Nanobody design against a phosphopantetheine binding protein

The nanobody covered a surface of short helices and adjoining loops on a phosphopantetheine binding protein from Pseudomonadota, where exposed leucines lay among small polar and charged residues. All structures and binding outcomes here came from computation rather than experiment.

Target sequence: MNTTTVNQARDIVKKSIIDVLEIEEINNNDDFFNVGGCSLTALDVIEKINEQTGKKIPLREFLSDPTPDALAEILCDMKQ

Starting nanobody: QVQLVESGGGLVQAGGSLRLSCAASGSVSGIRIMGWYRQAPGKERELVAAILISTGRMYYADSVKGRFTISRDNAKNTVYLQMNSLKPEDTAVYYCAAGVKGDGKEYWGQGTQVTVSS

Backbone model:
Amino acid sequence: MNTTTVNQARDIVKKSIIDVLEIEEINNNDDFFNVGGCSLTALDVIEKINEQTGKKIPLREFLSDPTPDALAEILCDMKQ
Amino acid sequence: QVQLVESGGGLVQAGGSLRLSCAASGSVSGIRIMGWYRQAPGKERELVAAILISTGRMYYADSVKGRFTISRDNAKNTVYLQMNSLKPEDTAVYYCAAGVKGDGKEYWGQGTQVTVSS
Repeated sequence: MNTTTVNQARDIVKKSIIDVLEIEEINNNDDFFNVGGCSLTALDVIEKINEQTGKKIPLREFLSDPTPDALAEILCDMKQ
Repeated sequence: QVQLVESGGGLVQAGGSLRLSCAASGSVSGIRIMGWYRQAPGKERELVAAILISTGRMYYADSVKGRFTISRDNAKNTVYLQMNSLKPEDTAVYYCAAGVKGDGKEYWGQGTQVTVSS
């Protein structure tokens, strides 16, 4: 149950980052900024995640630990 | 591929207003998001406001909410930052930036100085 939900959230996060940054891949613990992200593109990723999940991560939380693992946990803890 | 040119900066008294413009040219059809950063002397650059091109959704930093408004003129590929109730702490170089589909980095303008005197 938890594993499937977190895995789904993580996949959505990773695909959103890959799509926005047009990179080939991102690892679960890769920092968004180390793979070419910035504050402006973080907002773009947040919106793509919102479109797919109905959940809008606050920018402040995104920036605090911007890895697929951390963002997936935030998504699983949020209510729609 | 994308060039961004800011204008509208200057010197203004506290409580006054300025309107910044950022005109985009080049390969503009791929722009997904535009926004404004600012950098005061000795401080890190911070995102002030942004607008997502496809949805029109807007972001504002807490420090400028209610005072600054970002808007877009689609016909001219131009975004504006209307800055009202200006404070000395708003003094900074303001940079326009854009995120473009197919490019993981931001495009930047040259910056425009805004100075707010007390």

Residues were numbered sequentially along each chain, not by an antibody scheme. At the start, the nanobody's I33, Y37, L47 and Y59 lay across the stretch from target S39 to L43, while its R32 and R57 formed salt bridges with target D44 and E47. Each candidate made changes to the nanobody and was compared with the reference, the best design up to that point.

R32→K/K101→R left predicted binding about level. In CDR1, lysine kept the salt bridge to target D44 but gave up arginine's packing against target V20. In CDR3, either residue at 101 only grazed target E22. Both changes preserved charge, and neither was kept.

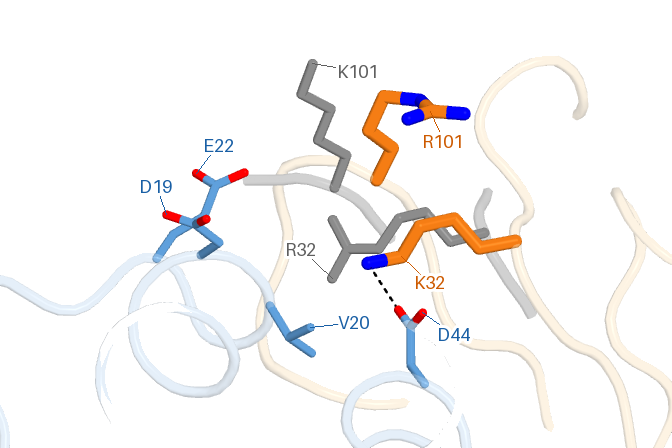
R32→K/K101→R near target V20, E22 and D44, with old side chains gray, new ones orange and target residues blue. Here and below, any dashes link polar atoms that lie close in one sampled model; the text counts only contacts that most of the models share.

T55→S/A97→L was inferior by the score. T55 in CDR2 had brushed target E47 and E51, and A97 in CDR3 had brushed target L40. The candidate could not be placed reliably, so crowding by the larger leucine remained only a possible cause.

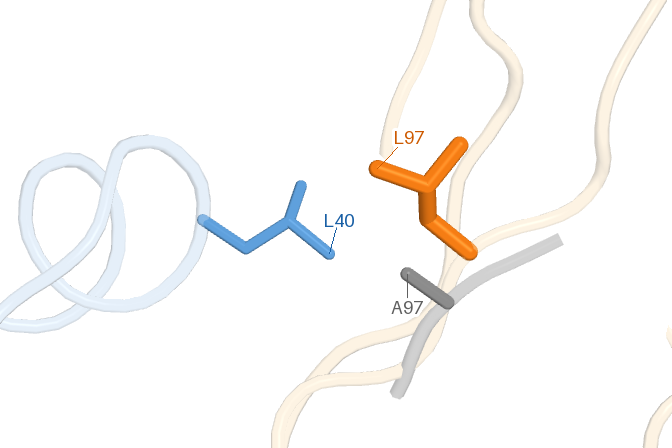
A97→L beside target L40.

G35→M/G102→H was predicted to diminish binding sharply. G35 in CDR1 had lain just within reach of target L40, and the backbone of G102 in CDR3 had hydrogen-bonded to target E22. No dependable pose emerged. Replacing glycine adds bulk and restricts the backbone, which could have hurt at either site.

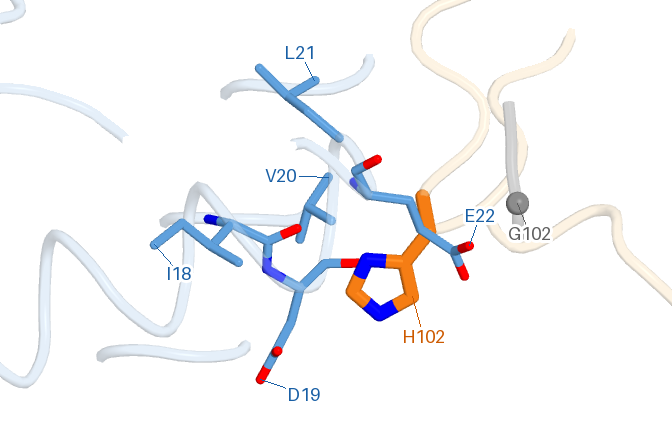
G102→H laid onto the earlier design's pose, near target I18 through E22.

With R32→L/R57→Y, the score hardly moved. The salt bridges to target D44 and E47 both disappeared, and L32 made only glancing contact. In CDR2, however, Y57 packed against target K56, whose positive charge had been close to that of R57. Relief of that repulsion may have offset the losses. The starting design remained the reference.

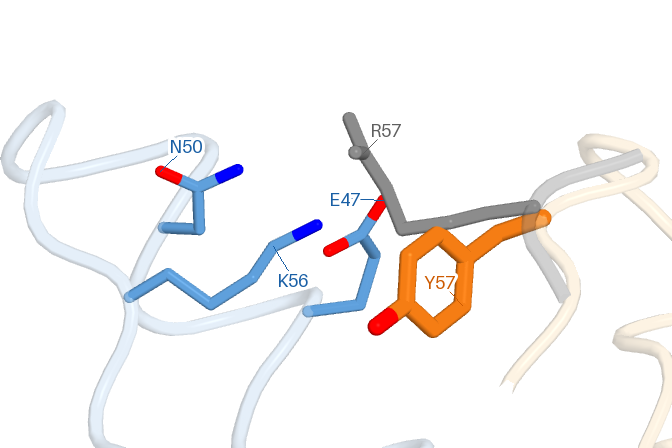
R57→Y among target E47, N50 and K56.

D103→S also made no clear difference to predicted binding. This CDR3 aspartate had only skimmed target L21, and serine skimmed L21 and G36 without forming a firm contact. The change was set aside.

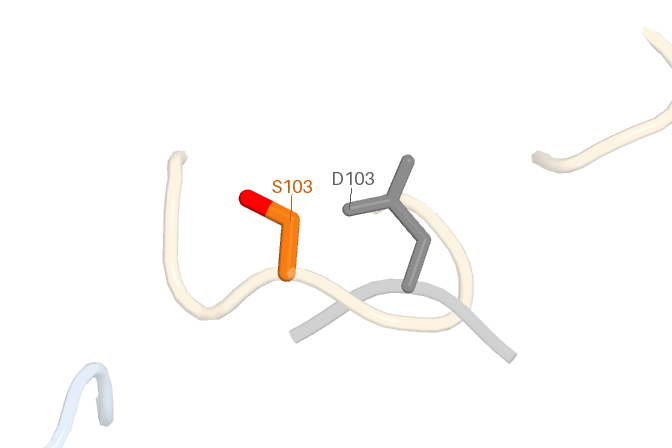
D103→S, with no target residue close enough to be drawn.

R32→Y/G99→V was predicted to boost binding. Tyrosine packed against target D44 in place of the salt bridge. In CDR3, G99 had scarcely reached target L40, whereas valine packed against both L40 and T41, plausibly covering exposed nonpolar surface. Binder I33 lost its contact with target L43, and binder L52 its contact with target E47. Neither change could be credited alone, and both entered the new reference.

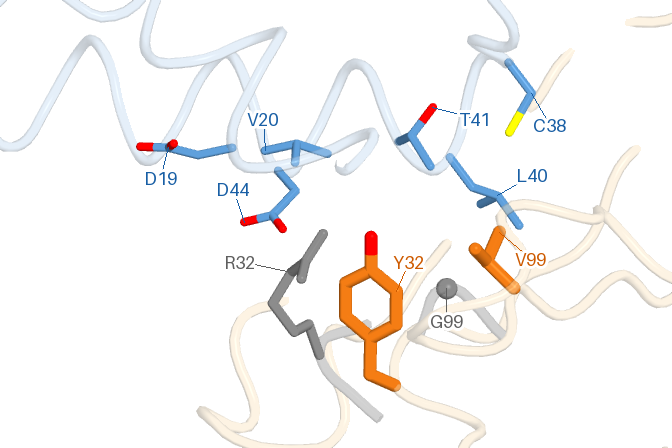
R32→Y/G99→V with target V20, L40, T41 and D44.

L52→I scored about the same as that reference and was not adopted. The CDR2 leucine had packed against target D44, while isoleucine, equal in size but branched nearer the backbone, touched L43 and D44 only lightly.

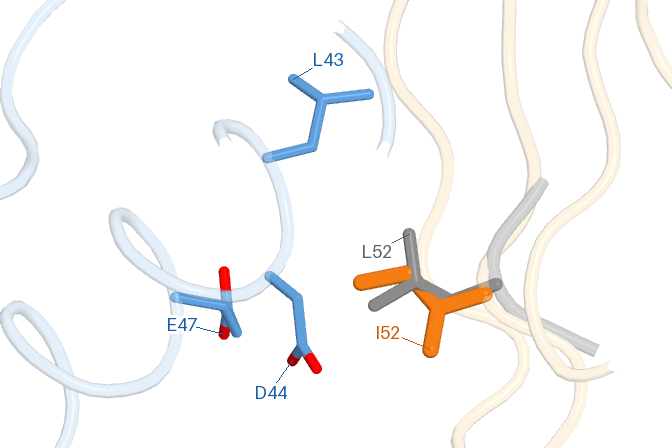
L52→I next to target L43, D44 and E47.

Y59→P/G104→K was far inferior by the score. The tyrosine in CDR2 had spanned target L43 and L59, but proline reached only L43. In CDR3, lysine stayed as marginal to target G36 as glycine had been. New contacts from binder I33 to target T41 and binder R57 to target E51 did not compensate. Lost aromatic cover or altered backbone geometry at either site could have been responsible.

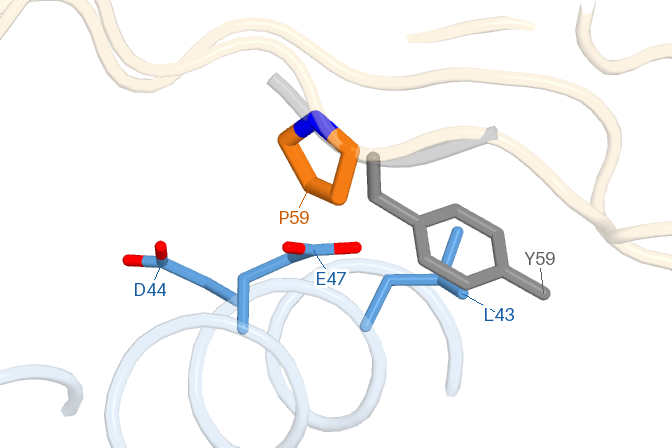
Y59→P near target L43, D44 and E47, with the old binder laid onto the new pose.

Predicted binding diminished with E106→D. The CDR3 glutamate had packed against target C38, which aspartate hardly reached, although binder K101 gained packing against target E22. Since the charge was unchanged, the missing methylene was the likely cause.

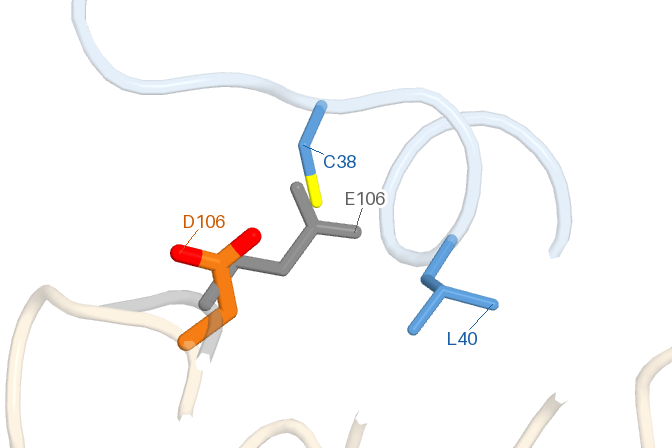
E106→D beside target C38 and L40.

L52→F proved superior by the score. Leucine had packed only against target D44, but phenylalanine also covered L43, and binder Y32 gained a hydrogen bond to D44. The broad ring apparently filled this space better than leucine or isoleucine. F52 joined the reference.

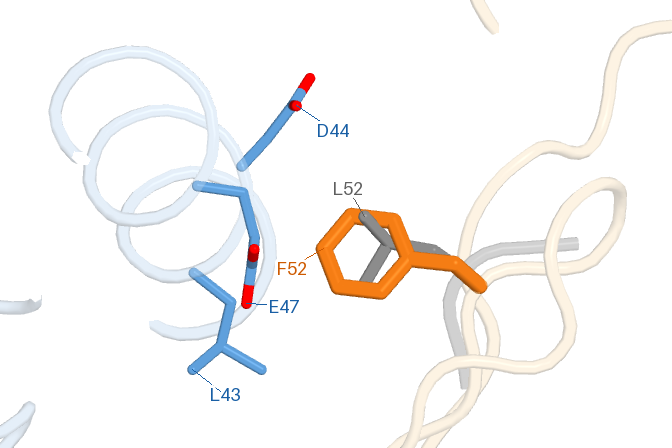
L52→F against target L43, D44 and E47.

V99→L/G102→Q was predicted to diminish binding. Leucine met the same target L40 and T41 as valine, while glutamine lost the faint contact that glycine had with target E22. A salt bridge appeared between framework D62 and target R60. These contacts did not explain the decline, and the reference stood.

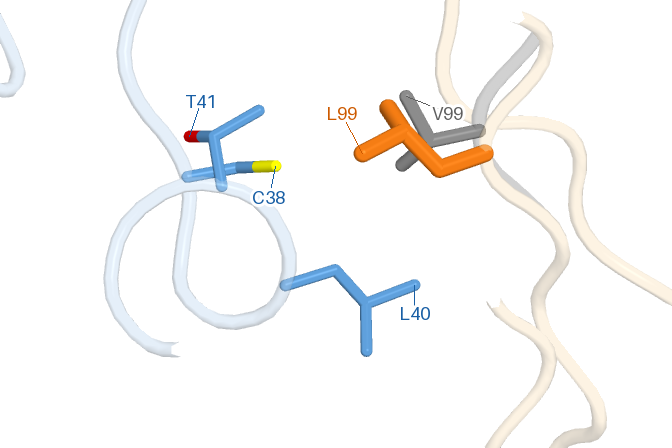
V99→L with target C38, L40 and T41.

K101→P/D103→S boosted predicted binding. Proline, like lysine, only grazed target E22. D103 had held no lasting contact in the reference, but S103 formed a backbone-to-backbone hydrogen bond with target L21 and also bonded to the backbone of target V35. Binder G104 paired its backbone with that of target G36. Because serine alone had been neutral in an earlier background, proline may have shaped CDR3 so that these bonds could form. Both changes were carried forward.

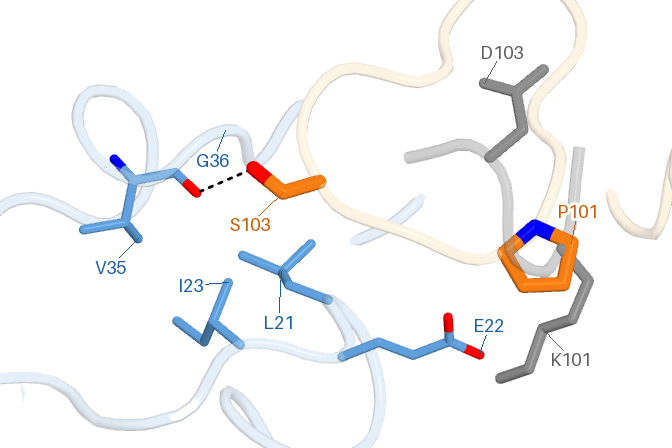
K101→P/D103→S near target L21, E22, V35 and G36, with the old binder laid onto the new pose.

P101→Y came out far inferior by the score. Tyrosine found no stable partner, and the hydrogen bonds from binder S103 and G104 to target L21, V35 and G36 vanished. Proline had hardly touched the target, so this result suggested that its value lay in constraining the loop.

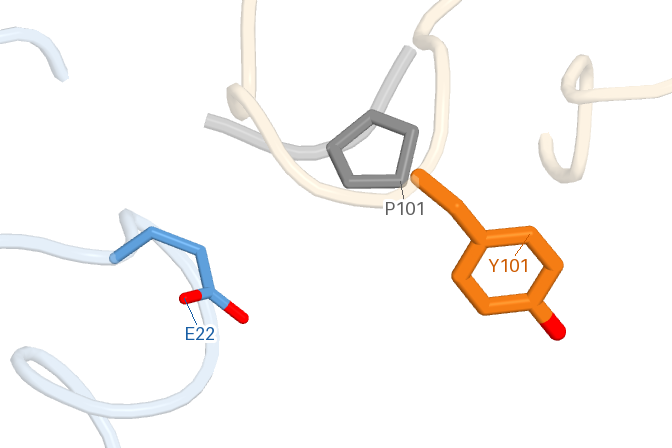
P101→Y near target E22.

For G35→R/Y59→H, the prediction was greatly diminished binding, with no trustworthy pose. Arginine introduced bulk and charge close to target L40, while histidine offered a smaller, more polar ring where tyrosine had covered target L43 and L59. Either could have disturbed this nonpolar patch.

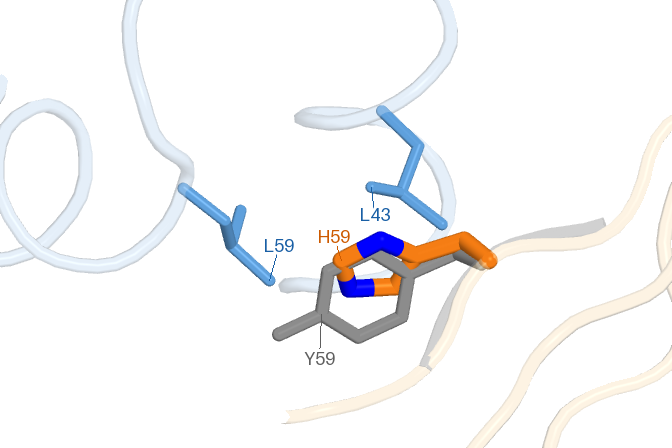
Y59→H laid onto the earlier design's pose, beside target L43 and L59.

E106→L was markedly inferior by the score. Leucine still packed against target C38, but binder Y37 and S103 lost hydrogen bonds to the backbones of target S39 and V35, and binder L47 lost contact with target L59. Taken with the aspartate result, this implied that both the length and the polar end of glutamate helped seat the nanobody.

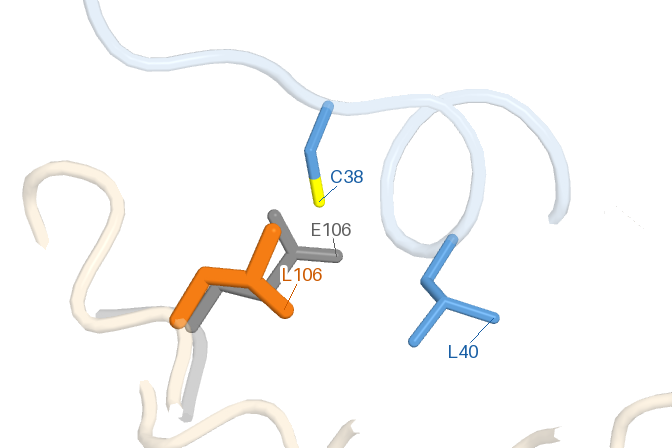
E106→L beside target C38 and L40.

Y32→F was predicted to diminish binding severely. The ring still packed against target D44, but removing the hydroxyl removed the hydrogen bond. An acidic group covered by a ring without a polar partner was probably costly, and Y32 stayed.

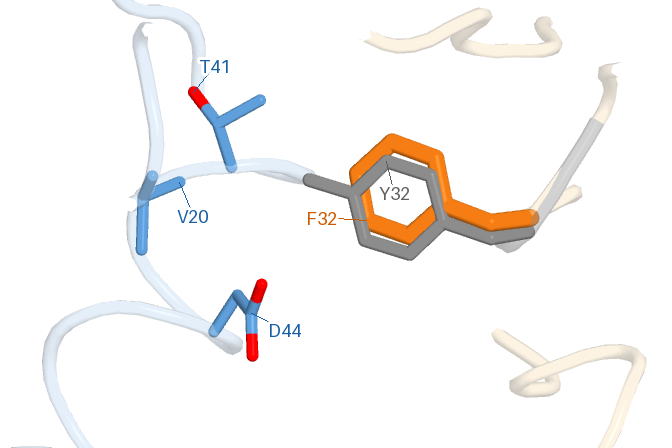
Y32→F among target V20, T41 and D44.

The best design carried R32→Y/L52→F/G99→V/K101→P/D103→S. It was far superior to the start by the score, and its interface was modelled with confidence.

Final nanobody: QVQLVESGGGLVQAGGSLRLSCAASGSVSGIYIMGWYRQAPGKERELVAAIFISTGRMYYADSVKGRFTISRDNAKNTVYLQMNSLKPEDTAVYYCAAVVPGSGKEYWGQGTQVTVSS

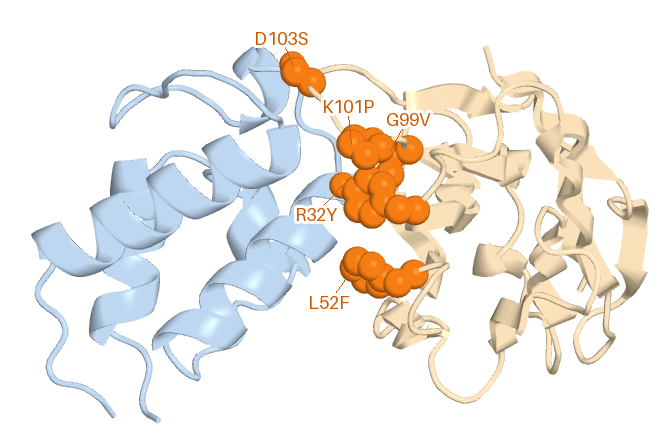
The whole final complex, with the target pale blue, the nanobody pale orange and side chains that differ from the start as orange spheres.

Overall, the predictions favored nonpolar cover over target L40, L43 and L59, supplied by binder I33, Y37, L47, F52, Y59 and V99, with Y37 also bonding to the backbone of target S39 and L40. At target D44 they favored a ring with a hydrogen-bond donor at binder position 32 and an aromatic neighbor at 52. The target's L21, V35 and G36 were best met through their backbones, by a CDR3 with proline at 101, serine at 103 and glycine at 104. Binder 106, beside target C38, did best as glutamate. Salt bridges from binder R57 to target E47 and binder D62 to target R60 completed the interface, though neither was shown to be essential.

The predictions argued most directly against removing the Y32 hydroxyl, putting tyrosine in place of P101, and shortening E106 or making it nonpolar. They also disfavored enlarging binder G35, A97, G102 or G104 and replacing Y59, although that evidence came only from paired changes.